The target was a WD40 repeat domain-containing protein from Nostocales.

Target sequence: MVNSVAFSNDGRMLASGSYDKTIKLWEVATGKEICTLSHFAQVHSIAFSPDGNWLAAGDDRGNIKIWRRS

Starting nanobody (VHH) binder: QVQLQESGGGLVQAGGSLRLSCAASGSTSSIIYTGWYRQAPGKEREQVAGITSGGRTFYADSVKGRFTISRDNDTVYLQMNSLKPEDTAVYYCAAIAVSRYRSGSPRFYWGQGTQVTVSS

The two are predicted to dock like this:
């Protein structure tokens, strides 16, 4: 079950958080999965920074993880 | 499962207007995003505009101020004003759906495309 989704500010990327403790990034124009990120627990919130270079995610244990676009 | 049907394409003079429609059917309550994309011959498919189920909109820089995306129930519209020859392309409707019963995998759906031709 997908818990949360977020779009980058330009609409080009989608992040989806899952009960399996992962976050998947997708290229919206193609539907291709770009990568999978891991979290400590079930992901319930996701946000991109305004410029799209950072992604933050919170889990149901209160942990927050931040990733930078490589 | 979602099906998308585009309409509203055609031939128009530069400076003219067209309104594209994307009618969705099937499991439409699962749609979280609908977008318009275009592909001209020899070019990659590019985003034109998009709208989320929450009403947030996105536009390519090349169309800002000229194109407007909107939604009425299961139909998404693209109003295209001040059309230019470089807007000539096949326009595709795309939708992203998320099943409440399946983990981790948004589903991506595409329409068949509608031709827009802008003559000088």
């Amino acid at each position: 079950m997908v818990n949360s989704v977020a779009f980058s500010n330009d609409g080009r990327m989608l992040a989806s958080g899952s009960y399996d403790k992962t976050i998947k990034l997708w290229e919206v124009a193609t539907g291709k999965e770009i990568c999978t990120l891991s979290h400590f627990a079930q992901v319930h919130s996701i946000a991109f920074s305004p410029d799209g270079n950072w992604l933050a995610a919170g889990d149901d244990r209160g942990n927050i993880k931040i990733w930078r676009r490589s | 499962q979602v099906q998308l049907q585009e309409s509203g394409g055609g031939l128009v003079q530069a400076g003219g207007s067209l309104r594209l429609s994307c009618a969705a059917s099937g499991s439409t309550s699962s749609i979280i995003y609908t977008g318009w994309y275009r592909q001209a011959p020899g070019k990659e498919r590019e985003q034109v505009a998009g709208i989320t189920s929450g009403g947030r909109t996105f536009y390519a820089d090349s169309v800002k101020g000229r194109f407007t995306i909107s939604r009425d129930n299961d139909t998404v519209y693209l109003q295209m004003n001040s059309l230019k020859p470089e807007d000539t392309a096949v326009y595709y409707c795309a939708a992203i759906a998320v099943s409440r019963y399946r983990s981790g995998s948004p589903r991506f759906y595409w329409g068949q495309g509608t031709q827009v031709t802008v003559s000088s």

All structures and outcomes here were predicted rather than measured, and real binding may differ.

## Variant 1: F58Q + S103Q

In the starting binder, the first parent, F58 in CDR2 lay against target F7, N9, D10 and G11, while S103 in CDR3 hydrogen-bonded to the target's M1 backbone. Predicted affinity diminished greatly with F58Q + S103Q. The variant could not be placed reliably, perhaps because glutamine covered that target loop less well than an aromatic ring.

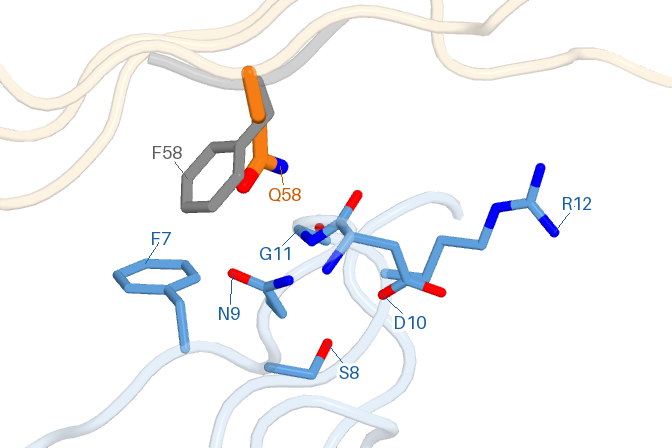
F58Q overlaid on the parent's pose, with the old side chain gray, the new one orange and target F7 through R12 blue. Dashes in these pictures mark polar contacts in a single prediction; the text goes by what most predictions agree on, which may be fewer bonds.

## Variant 2: Y33I + S103T + G104F

Y33 in CDR1 touched target F7 and V28, S103 bonded to target M1, and G104 grazed target M1 and V2. With Y33I + S103T + G104F applied, binding was expected to be much reduced. No dependable arrangement emerged; losing the tyrosine ring or crowding the glycine's position could have contributed.

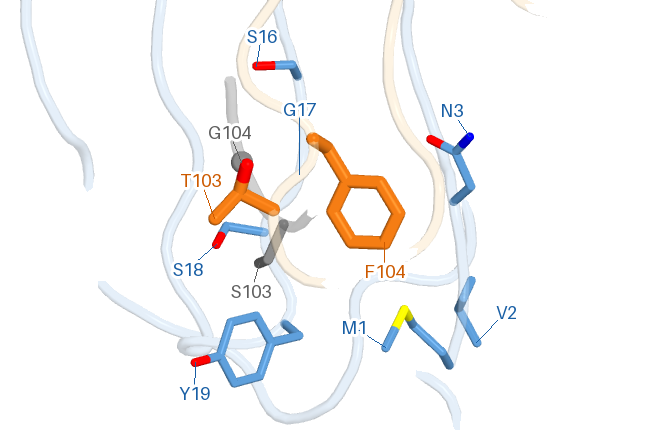
G104F and S103T near target M1, V2 and S16.

## Variant 3: I96P + P106F

In CDR3, I96 contacted target F7, L14 and V28, and P106 contacted target L14, S16 and W26. The computed verdict on I96P + P106F was far worse binding. The new contacts were uncertain. Proline restricts the backbone, so adding one and removing another may have reshaped the loop.

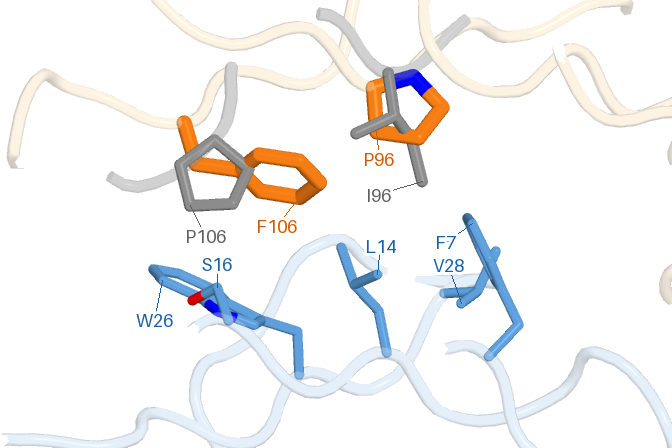
I96P and P106F overlaid on the parent's pose, with target F7, L14 and W26.

## Variant 4: Y33Q + R102K

Binder Y33 rested on target F7 and V28, whereas R102 only brushed target M1 and V2. Modelled affinity fell far below the parent's with Y33Q + R102K, and the binder's position became unclear. Since lysine preserved the positive charge, removing the ring from two hydrophobic partners seemed the likelier cause.

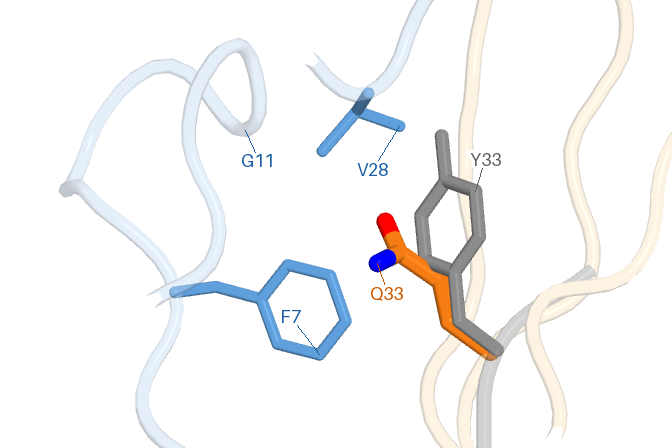
Y33Q overlaid on the parent's pose, with target F7, G11 and V28.

## Variant 5: P106L + F108R

Binder P106 and F108 shared target W26, with F108 also reaching target G31. Once P106L + F108R was applied, predicted binding was reduced. No trustworthy complex resulted, but a charged arginine plausibly suited this nonpolar patch poorly, and leucine lacked proline's rigidity.

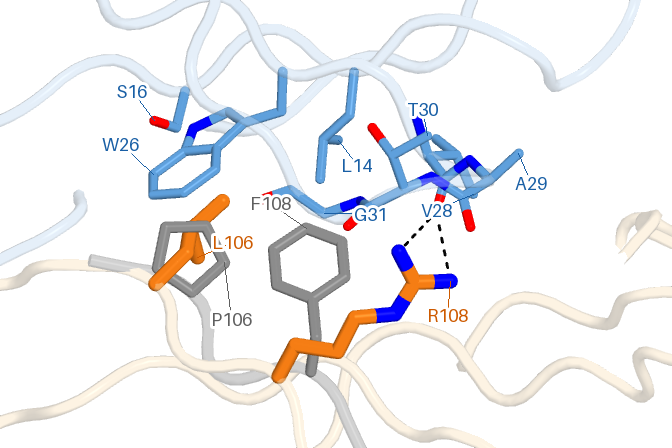
P106L and F108R beside target L14, W26 and G31.

## Variant 6: I96Y + R100M + S103V

Binder I96 sat among target F7, L14 and V28; R100 skimmed target M1, to which S103 bonded. For I96Y + R100M + S103V, the modelled verdict was worse binding. Placement was uncertain, though tyrosine may have been too bulky for the isoleucine's space.

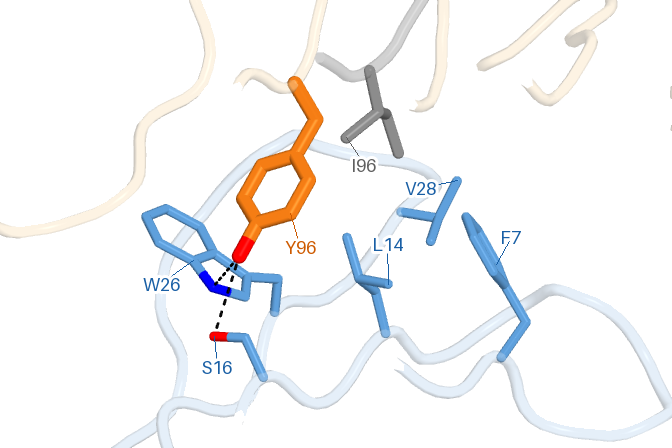
I96Y among target F7, L14 and V28.

## Variant 7: S103K + P106Q

Binder S103 held the target's M1 backbone, and P106 lay on target L14, S16 and W26. S103K + P106Q diminished predicted affinity relative to the parent. The geometry was unresolved; flexible, polar glutamine may have substituted poorly for a compact ring against tryptophan.

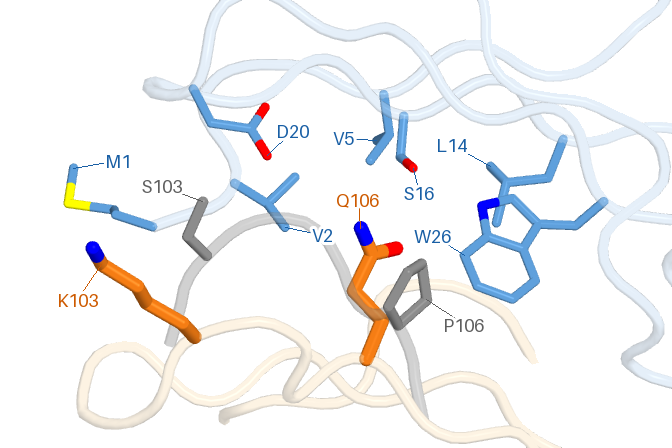
S103K and P106Q overlaid on the parent's pose, with target M1, L14 and W26.

## Variant 8: R56K + F58L + F108I

R56 in CDR2 hydrogen-bonded to target N9, F58 covered the same loop, and F108 met target W26 and G31. With R56K + F58L + F108I, binding was expected to weaken. No contacts could be assigned confidently. Although each replacement kept its charge or hydrophobicity, losing two flat aromatic faces may have mattered.

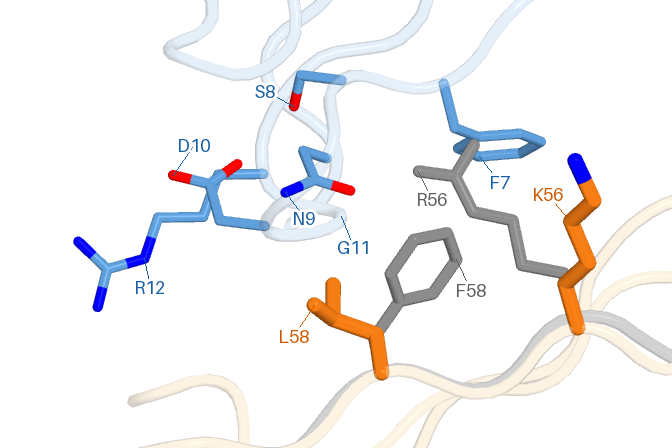
R56K and F58L overlaid on the parent's pose, along target F7 through R12.

## Variant 9: S103Y + S105G

Binder S103 bonded to target M1, while S105 lightly touched target V2 and W26. The predicted verdict on S103Y + S105G was weaker binding. Without a reliable structure the cause stayed open, with tyrosine's bulk and glycine's flexibility both candidates.

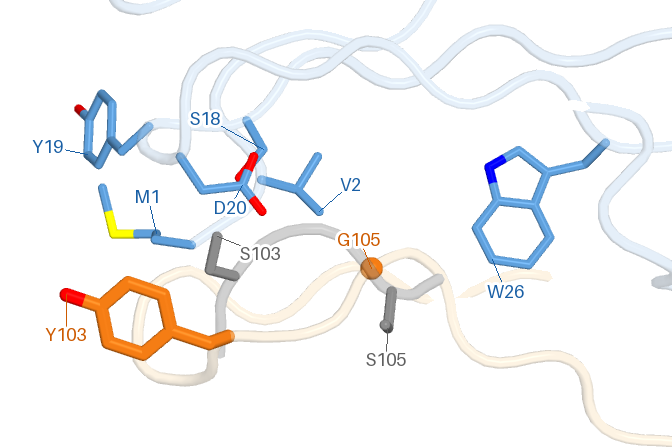
S103Y and S105G near target M1, V2 and W26.

## Variant 10: Y33N + R56K + S103D

Binder Y33 contacted target F7 and V28, while R56 and S103 hydrogen-bonded to target N9 and M1, respectively. Computed affinity declined with Y33N + R56K + S103D, and no clear binding mode emerged. Every variant replacing Y33 had lost ground, suggesting that its ring mattered, though none changed it alone. The starting design remained the parent.

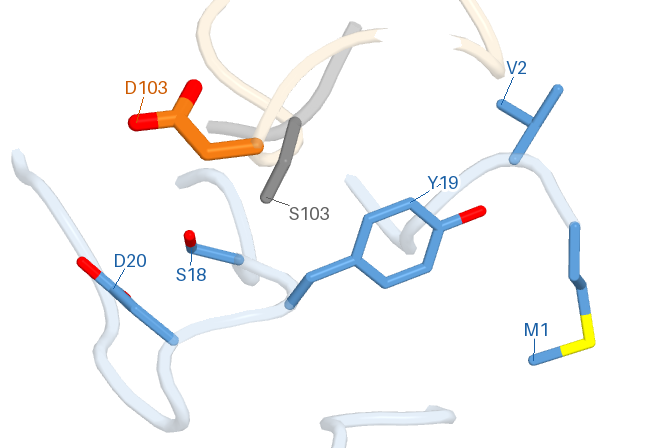
S103D near target M1, V2 and Y19.

## Variant 11: Y101K + F108W

Binder Y101 had no persistent target contact, and F108 lay against target W26 and G31. With Y101K + F108W applied, predicted binding was enhanced, and this variant became the parent.

W108 kept both partners, added target L14 and hydrogen-bonded to the target's V28 backbone. Tryptophan offers a larger ring system and an NH donor that phenylalanine lacks. This probably explained the gain, since K101 made no lasting contact, but the replacements were not tested separately. Elsewhere, binder F58 lost target F7, and binder I96 lost target V28.

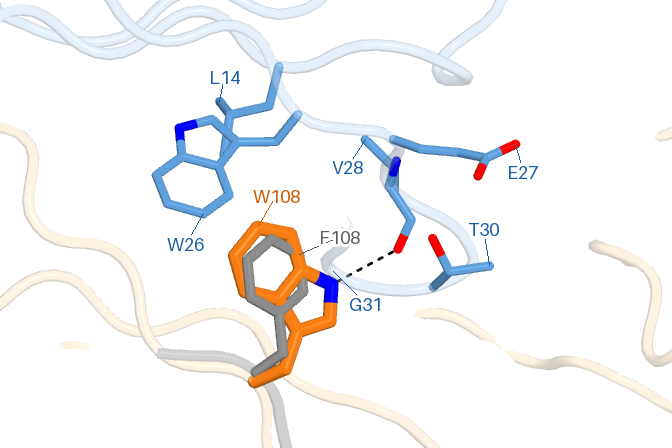
F108W with target L14, W26, V28 and G31.

## Variant 12: T52Y + F58L + W108M

T52 in CDR2 touched target F7, F58 covered target N9 through G11, and W108 held its new contacts. The computed verdict on T52Y + F58L + W108M was much worse binding. Its placement was doubtful. Methionine could not donate tryptophan's hydrogen bond, and the CDR2 replacements may also have spoiled the fit.

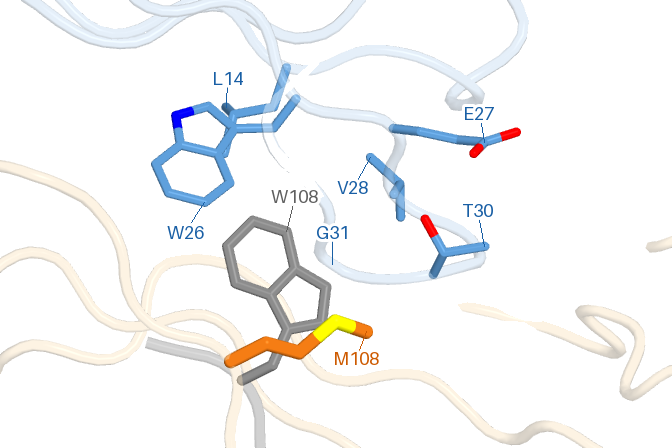
W108M with target L14, W26 and V28.

## Variant 13: R100Y + G104V

In this parent, R100 had no stable target contact, and the G104 backbone hydrogen-bonded to target S16. Predicted affinity improved with R100Y + G104V, and both replacements were carried forward.

Y100 settled against target V2, N3 and S4, while V104 only grazed target M1 and V2, without the bond to S16. The tyrosine ring's broad contact along the target's N-terminal segment plausibly outweighed that loss, although valine may also have helped by restricting the loop.

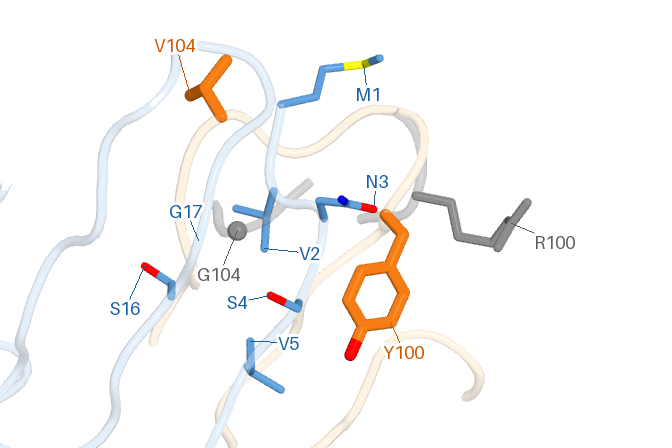
R100Y and G104V with target M1 through V5 and S16.

## Variant 14: T52W + Y100L + S103Y

Binder T52 touched target F7, Y100 lay along target V2 through S4, and S103 now shared a backbone-to-backbone hydrogen bond with target V2. With T52W + Y100L + S103Y, modelled binding was sharply reduced. The interface could not be defined; enlarging two small residues and removing the ring at 100 were all possible causes.

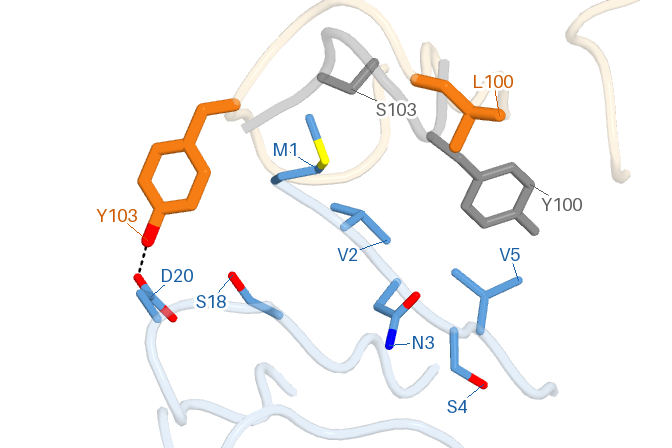
Y100L and S103Y along target M1 through V5.

## Variant 15: Y100H + W108Q

Binder Y100 covered target V2 through S4, while W108 engaged target L14, W26, V28 and G31. For Y100H + W108Q, the predicted verdict was far weaker binding. No convincing complex formed in the prediction. Both new residues could donate hydrogen bonds, suggesting that this ability alone could not replace a large aromatic surface.

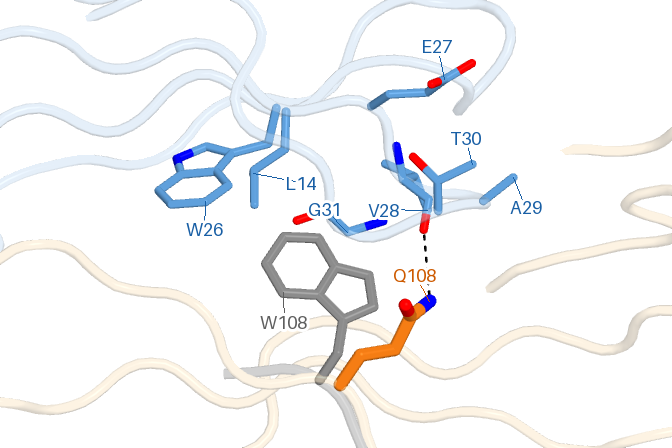
W108Q beside target L14, W26 and V28.

## Variant 16: R102Y + P106Y + W108N

Binder R102 brushed target M1, while P106 and W108 both pressed against target L14 and W26. Computed affinity dropped steeply from the parent's with R102Y + P106Y + W108N. The new contacts were indeterminate, but changing both residues over this hydrophobic patch probably disrupted their fit.

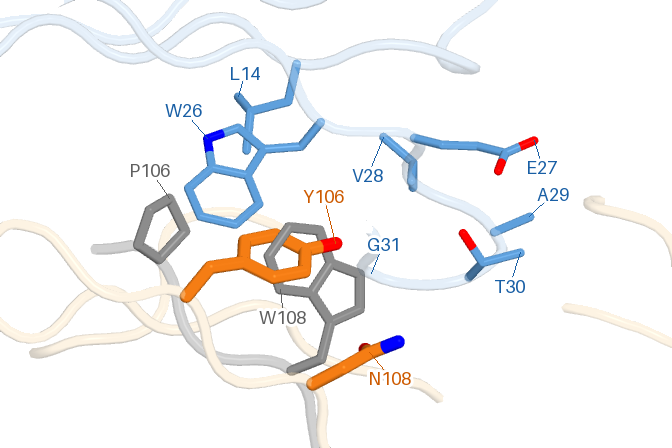
P106Y and W108N near target L14, W26 and G31.

## Variant 17: R56Q + S99E + S103D

Binder R56 lay against target N9 and hydrogen-bonded to it, S99 had no consistent contact, and S103 paired its backbone with target V2. With R56Q + S99E + S103D applied, binding was expected to be enhanced, making this the new parent.

Q56 only skimmed target N9, and E99 found no steady partner. D103 kept the backbone bond, which needs no particular side-chain group. Binder K101 gained contact with target Y19, perhaps through a small loop adjustment, but contacts at the replaced positions did not explain the improvement.

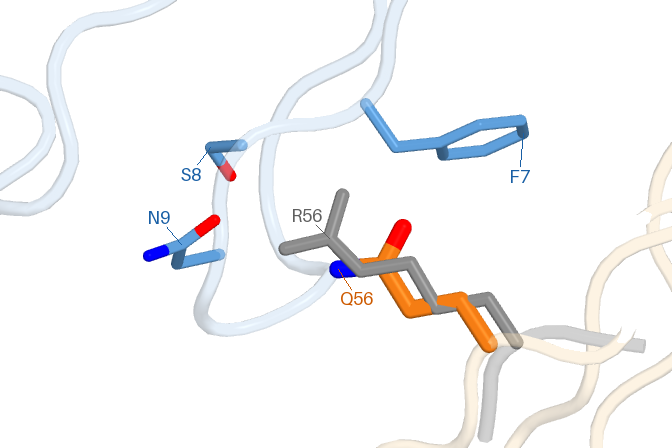
R56Q beside target F7, S8 and N9.

## Variant 18: F58W + V98T

Binder F58 covered target N9 through G11, and V98 in CDR3 touched target V2. The modelled verdict on F58W + V98T was much worse binding, so the parent was kept.

W58 contacted target F7, D10 and G11 and hydrogen-bonded to the D10 backbone. Target V28 also gained a backbone hydrogen bond from binder Y37 and contact with W108. However, T98 left target V2 and merely grazed V5, while binder Y100 lost target N3, S4 and V5. These losses apparently outweighed the gains, though either replacement could have caused them.

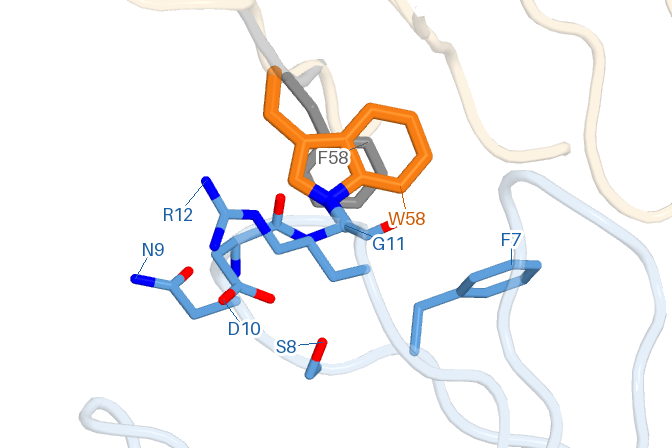
F58W along target F7 through R12.

## What this target wants

The best design was variant 17, predicted to bind far better than the start. It carried R56Q + S99E + R100Y + Y101K + S103D + G104V + F108W.

Final sequence: QVQLQESGGGLVQAGGSLRLSCAASGSTSSIIYTGWYRQAPGKEREQVAGITSGGQTFYADSVKGRFTISRDNDTVYLQMNSLKPEDTAVYYCAAIAVEYKRDVSPRWYWGQGTQVTVSS

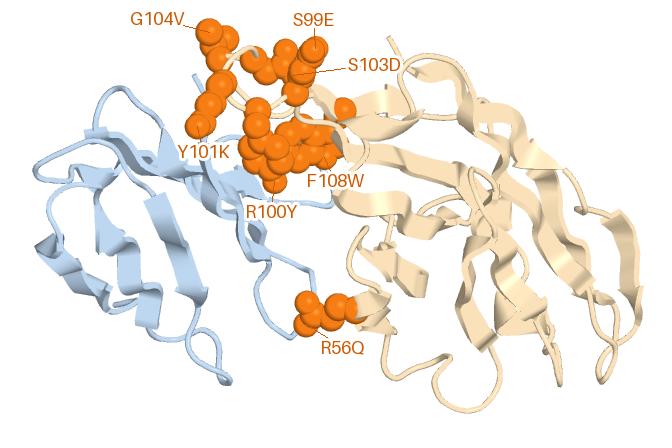
The whole final complex, with the target pale blue, the binder pale orange and side chains differing from the start as orange spheres.

The predictions favored hydrophobic and aromatic cover for target F7, L14, W26 and V28, supplied by binder I32, Y33, I96, P106 and W108. Tryptophan suited position 108, combining a broad ring system with a hydrogen bond to the target backbone. Framework Y37 and W110 bordered this patch at target A29.

They also favored a hold on the target's N-terminal segment, through nonpolar V98, aromatic Y100 and backbone bonds from K101 and D103 to target V2, with K101 also bonding to target Y19. Around target F7 through G11, they favored a small T52, phenylalanine at 58 and a hydrogen bond from Q47, while the bond from R56 proved dispensable.

The predictions argued against removing the rings at binder positions 33, 58, 100 and 108, replacing I96 or P106, enlarging T52, or gaining contacts elsewhere at the expense of the target's N-terminal segment. Because every variant combined replacements, these preferences remained inferences about individual positions.